# Mutating a nanobody against a Mesorhizobium DUF1127 protein

The target was a DUF1127 domain-containing protein from an unclassified Mesorhizobium.

Target sequence: MLAIVREEQPAAPLRHERNPVMFDNLVSRARASMAKRRHYNRLIAEIENLSSRDLADLRADRSEMLYQIHKQIYG

Starting nanobody, numbered sequentially along the chain: QVQLQESGGGLVQAGGSLRLSCAASGNISRFRLFGWYRQAPGKEREFVAGITRQGATFYADSVKGRFTISRDNAKNTVYLQMNSLKPEDTAVYYCAVIGLRGGSSGSSDAYWGQGTQVTVSS

All structures, and all verdicts on whether a mutation strengthened, weakened or maintained binding, came from computation rather than measurement.

Design 1. S108Y, in CDR3, ranked worse than the starting nanobody. The serine had formed a hydrogen bond with the target's D54, and with tyrosine the complex could not be modelled reliably. The aromatic ring may have been too large for this polar site. The starting sequence remained the working design.

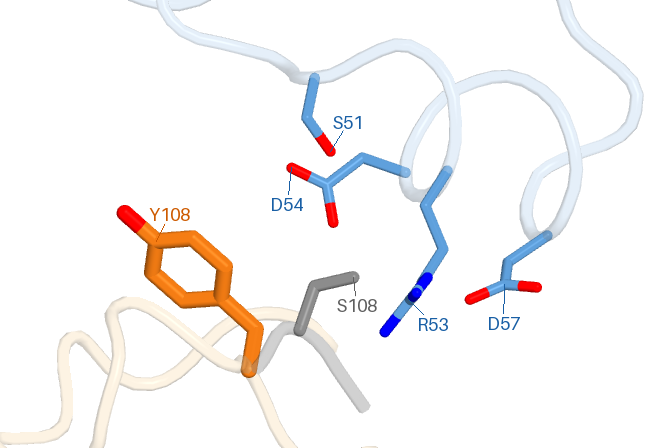
S108Y near the target's D54 and D57, with the old side chain in gray, the new one in orange and target residues in blue. Only one of the repeated predictions is pictured each time, with dashes for its possible hydrogen bonds; the discussion ignores those that don't recur across predictions.

Design 2. T52I, in CDR2, gave a predicted loss. Threonine had rested against the target's E46 and hydrogen-bonded to it, whereas the mutant yielded no dependable binding geometry. Isoleucine keeps the branched shape but is larger and has no hydroxyl, so it probably made a poor partner for the glutamate.

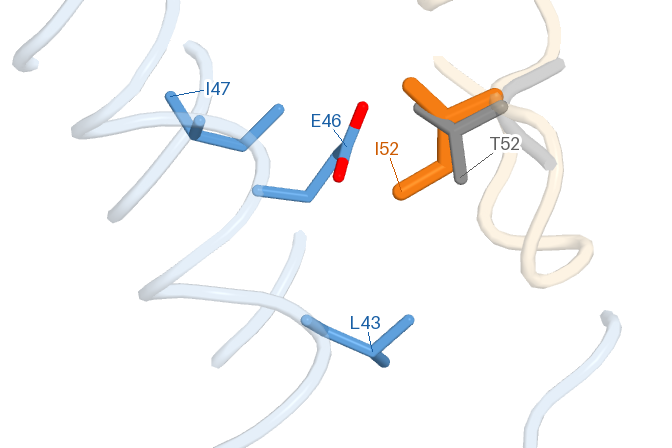
T52I beside the target's L43, E46 and I47.

Design 3. A110S, in CDR3, left the ranking essentially unchanged. Alanine only grazed the target's D57, and serine did the same. The added hydroxyl apparently found nothing useful to do, and the mutation was not kept.

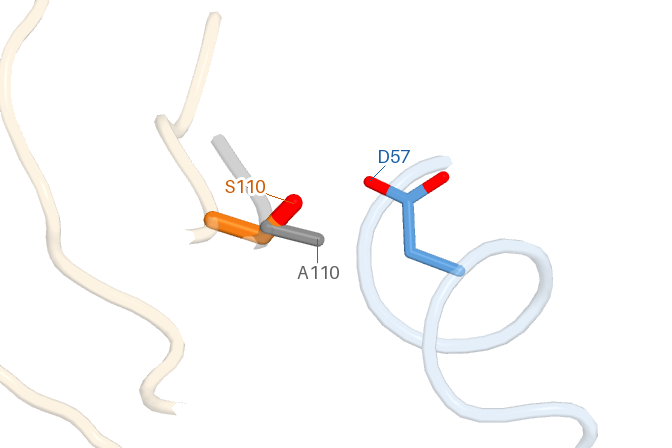
A110S and the target's D57.

Design 4. R32V, in CDR1, ranked worse. Arginine had lain against the target's L50 while forming a salt bridge with its D54; with valine, the nanobody's placement became uncertain. A short, neutral side chain offers neither the reach nor the charge, and either could have mattered.

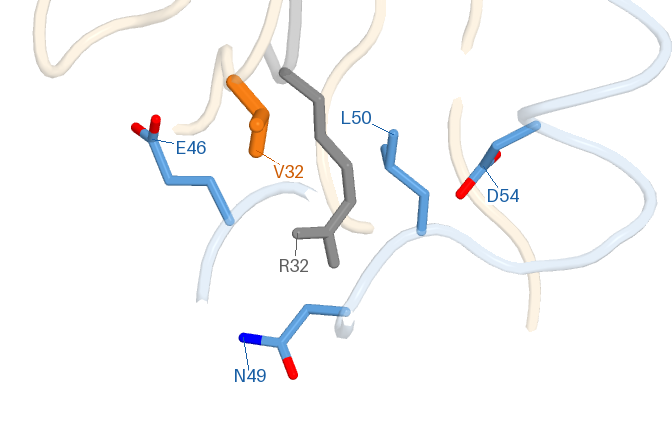
R32V near the target's N49, L50 and D54.

Design 5. I98V, in CDR3, was predicted to be neutral. Isoleucine had contacted the target's L58, and valine touched both L58 and D54, while the nanobody's T52 lost its packing against the target's E46. These shifts may have offset each other, and the working design stayed the same.

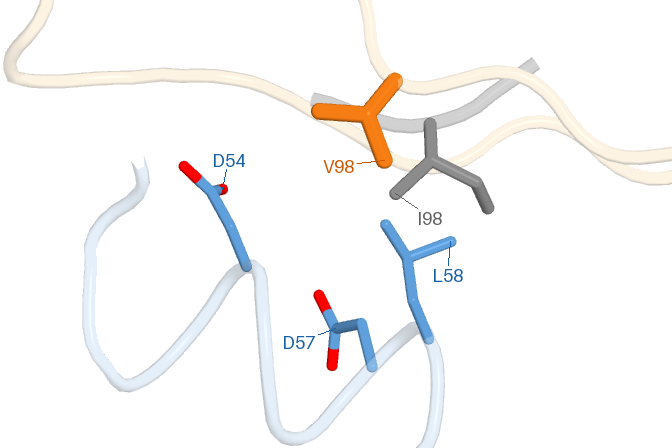
I98V with the target's D54, D57 and L58.

Design 6. I98L brought a predicted gain. Leucine leaned against the target's D54, where isoleucine had met L58. Elsewhere, the target's R59 gained a salt bridge with framework residue E44 and was no longer close to the like-charged R45 of the nanobody. The nanobody's T57 also added a hydrogen bond to the target's Q72. Leucine branches farther from the backbone than isoleucine or valine, which may have let the interface settle more favorably. This became the working design.

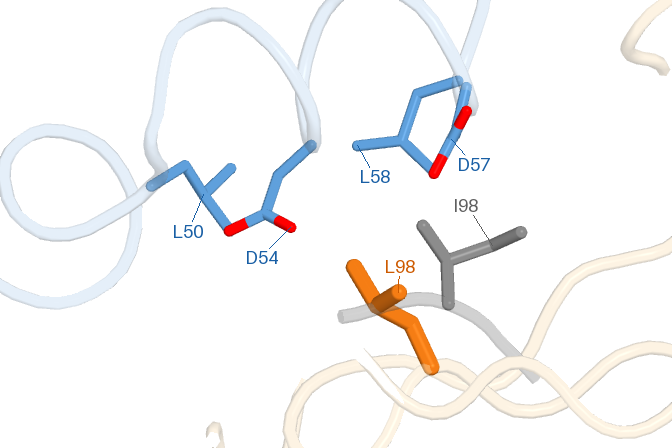
I98L among the target's L50, D54, D57 and L58.

Design 7. T52R ranked far worse than the working design. Threonine's hydrogen bond and close fit with the target's E46 gave way to a complex that could not be predicted with confidence. Arginine might seem a natural match for glutamate, but together with T52I, the result suggested that this site needed a compact polar group more than an opposite charge.

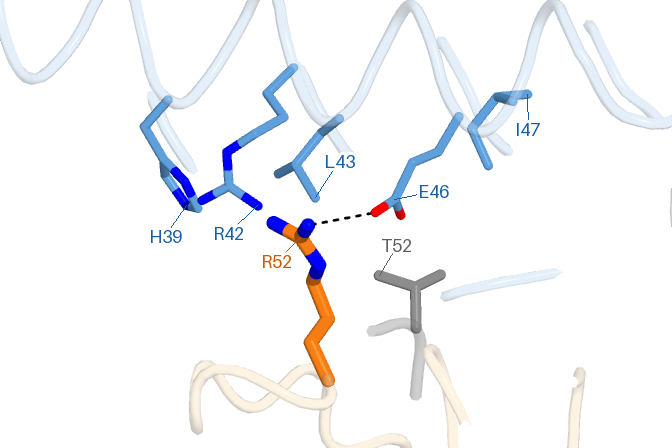
T52R near the target's R42, L43, E46 and I47.

Design 8. T57K, in CDR2, made little difference to the ranking and was set aside. Lysine preserved the backbone hydrogen bond to the target's Q72 but dropped the side-chain bond that threonine had made. The backbone contact, which many residues can supply, was probably the more important.

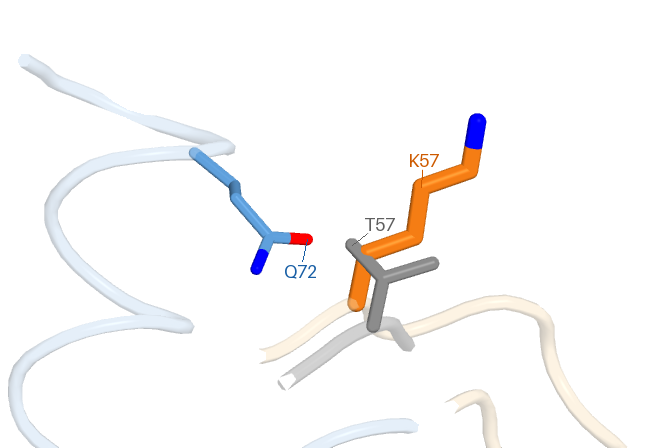
T57K and the target's Q72.

Design 9. F58L, in CDR2, led to a predicted loss. Phenylalanine had spanned the target's I47, M65, Q68 and I69, while leucine reached only M65 and Q68. Being hydrophobic was apparently not enough, since the smaller side chain no longer met the isoleucines of this largely nonpolar patch.

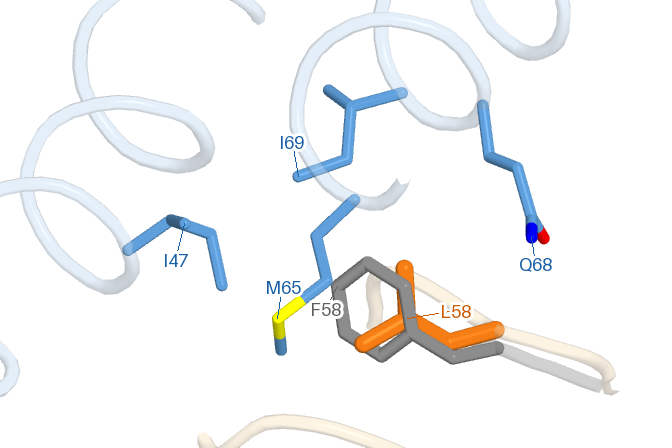
F58L against the target's I47, M65, Q68 and I69.

Design 10. A56Y, also in CDR2, caused a large predicted loss. Alanine had nestled against the target's L43 and I69, and the tyrosine version had no reliable bound arrangement. A site already filled by a methyl group probably had no room for a ring.

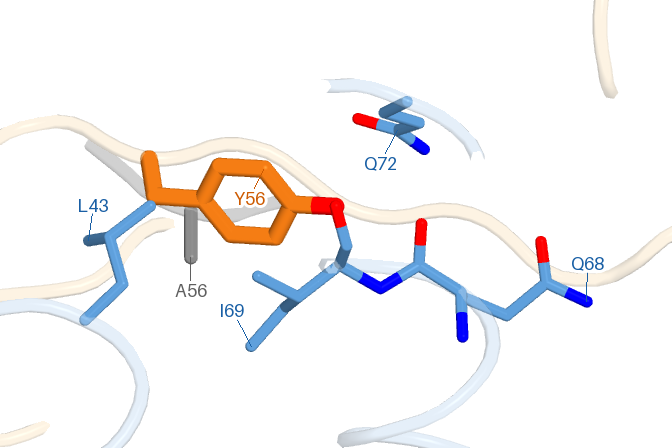
A56Y near the target's L43, Q68, I69 and Q72.

Design 11. S108E ranked worse. In the working design, serine only brushed the target's D54, as did glutamate. Elsewhere, the nanobody lost the hydrogen bond from R32 to the backbone of the target's N49, the salt bridge from E44 to R59, and the side-chain bond from T57 to Q72. Its R45 also moved back near the target's R59. Repulsion from D54 may have shifted the nanobody, though the tyrosine result suggested that size could also matter here.

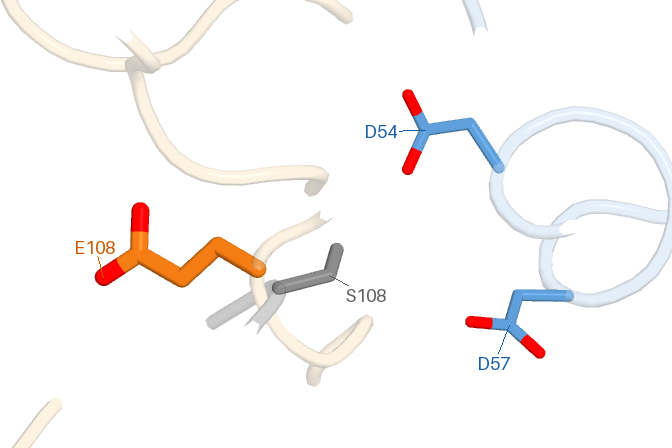
S108E beside the target's D54 and D57.

Design 12. F58V produced a predicted loss. Like leucine, valine held on to the target's M65 and Q68 but gave up I47 and I69. The shared pattern strengthened the inference that this patch needed the breadth of the phenylalanine ring.

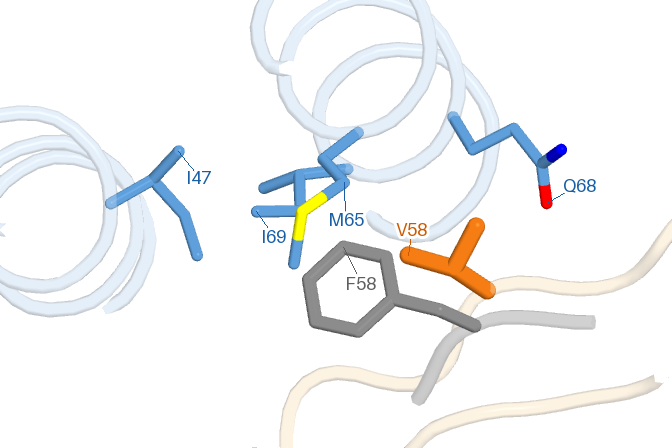
F58V with the target's I47, M65, Q68 and I69.

Design 13. R101N, in CDR3, ranked about level with the working design and was not adopted. Arginine had formed a salt bridge with the target's D54, whereas asparagine made no consistent contact. That bridge apparently contributed little, perhaps because the nanobody's R32 already paired with the same aspartate.

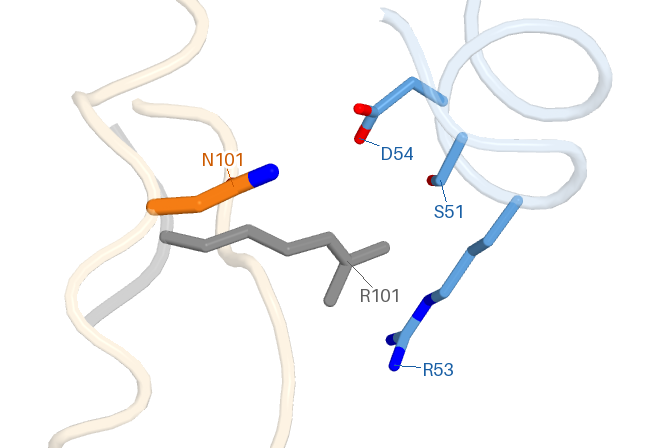
R101N near the target's S51, R53 and D54.

Design 14. Q54L, in CDR2, ranked better. Leucine retained glutamine's packing and backbone hydrogen bond with the target's E46, and added contact with its R42. Arginine and glutamate carry nonpolar carbons beneath their charged tips, and these likely gave leucine a surface to cover. The working design now carried Q54L/I98L.

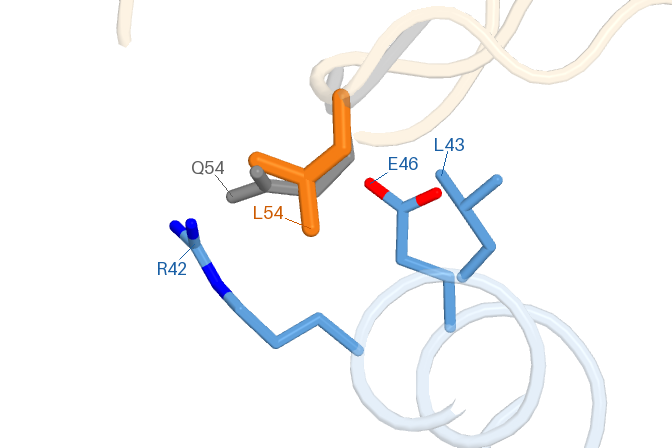
Q54L beside the target's R42, L43 and E46.

Design 15. With A56S, predicted binding held steady. Serine kept alanine's contact with the target's I69 but not with L43, which the nanobody's L54 touched instead. Set beside A56Y, this suggested that small size mattered more here than polarity. Alanine was retained.

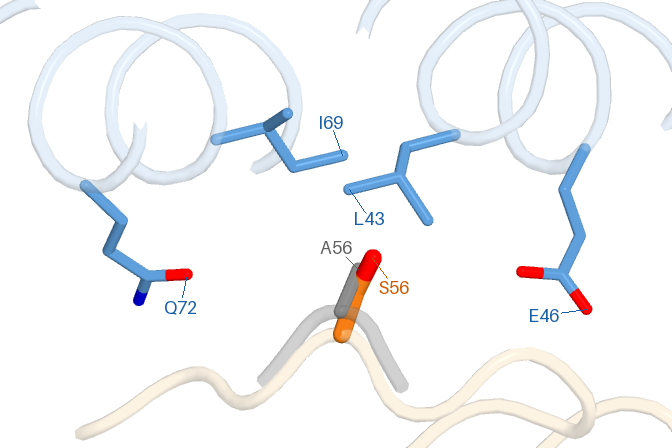
A56S near the target's L43, I69 and Q72.

Design 16. F58L, now made in the Q54L/I98L background, again ranked worse. Contacts with the target's I47 and I69 disappeared as before, and the nanobody's T52 also stopped packing against the target's E46. The nearby leucine at position 54 evidently could not make up for the missing ring.

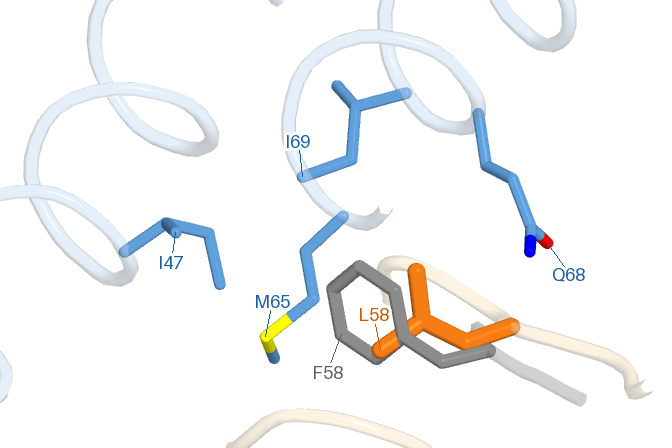
F58L facing the target's I47, M65, Q68 and I69.

Design 17. L54D resulted in a large predicted loss. Leucine had covered the target's R42 and E46, with a backbone hydrogen bond to the latter, but aspartate left the binding mode unresolved. Although it might have paired with R42, it removed nonpolar surface and probably put negative charge too near E46. Both neutral residues, glutamine and leucine, had fared better.

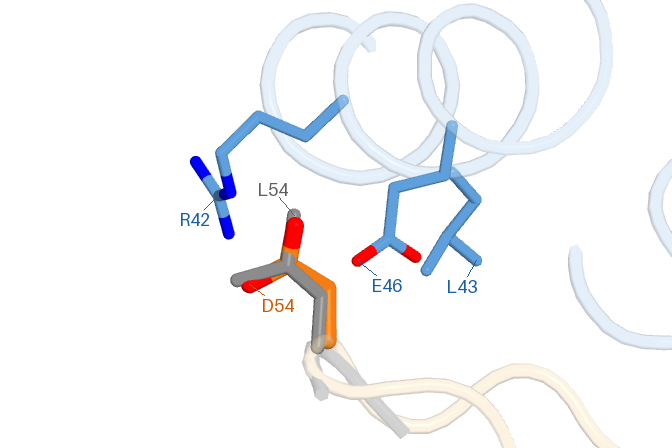
L54D near the target's R42, L43 and E46.

Design 18. A110I delivered a predicted gain and was kept. Alanine had no persistent target contact in the working design, while isoleucine settled against the target's D57. Since serine had changed little here, the benefit probably came from a larger nonpolar side chain that could bridge the gap.

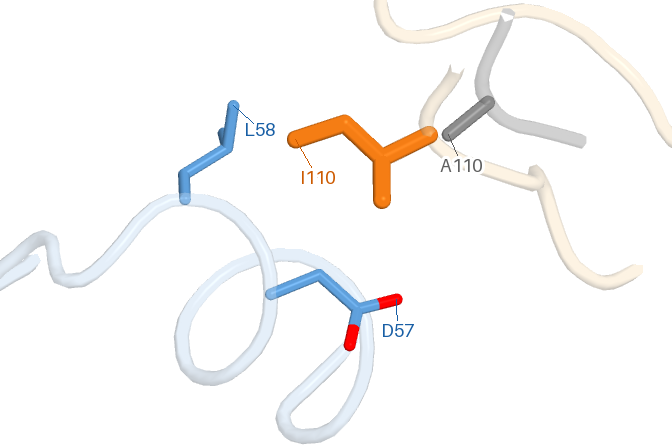
A110I beside the target's D57 and L58.

The best design overall was Q54L/I98L/A110I. It ranked far better than the starting nanobody, and its interface was predicted with confidence.

Final sequence: QVQLQESGGGLVQAGGSLRLSCAASGNISRFRLFGWYRQAPGKEREFVAGITRLGATFYADSVKGRFTISRDNAKNTVYLQMNSLKPEDTAVYYCAVLGLRGGSSGSSDIYWGQGTQVTVSS

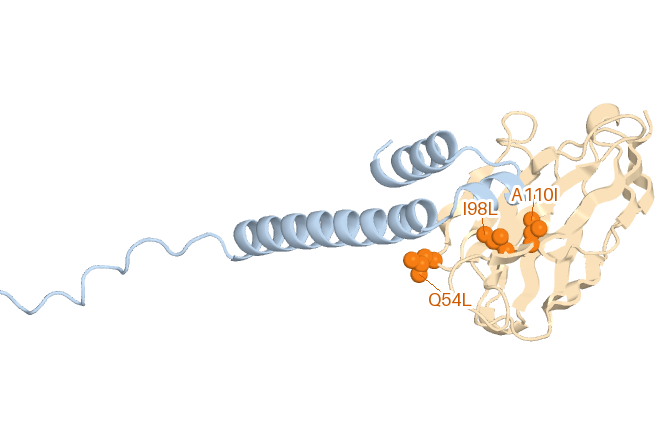
The final complex, with the target in pale blue, the nanobody in pale orange and the side chains changed from the start as orange spheres.

Against this target, the predictions favored a closely fitted CDR2. That meant a broad aromatic ring at position 58 for the target's I47, M65, Q68 and I69, a small residue at 56 beside I69, and a compact hydroxyl-bearing threonine at 52 for E46. Backbone hydrogen bonds from nanobody positions 53, 54, 57 and 59 to the target's E46, Q72 and Q68 accompanied these contacts.

Around the target's D54, the predictions favored keeping arginine at nanobody position 32 and serine at 108, while the arginine at 101 was dispensable. The nanobody's L33 and Y37 contacted the target's L58 in both the starting and final models, but were never varied.

The predicted gains all came from aliphatic side chains that met the flanks of charged target residues: leucine at 54 against R42 and E46, leucine at 98 against D54 and, in the final model, L58, and isoleucine at 110 against D57. The predictions argued against adding bulk at 52, 56 or 108, shrinking F58 or R32, and placing acidic residues at 54 or 108, next to the target's own carboxylates.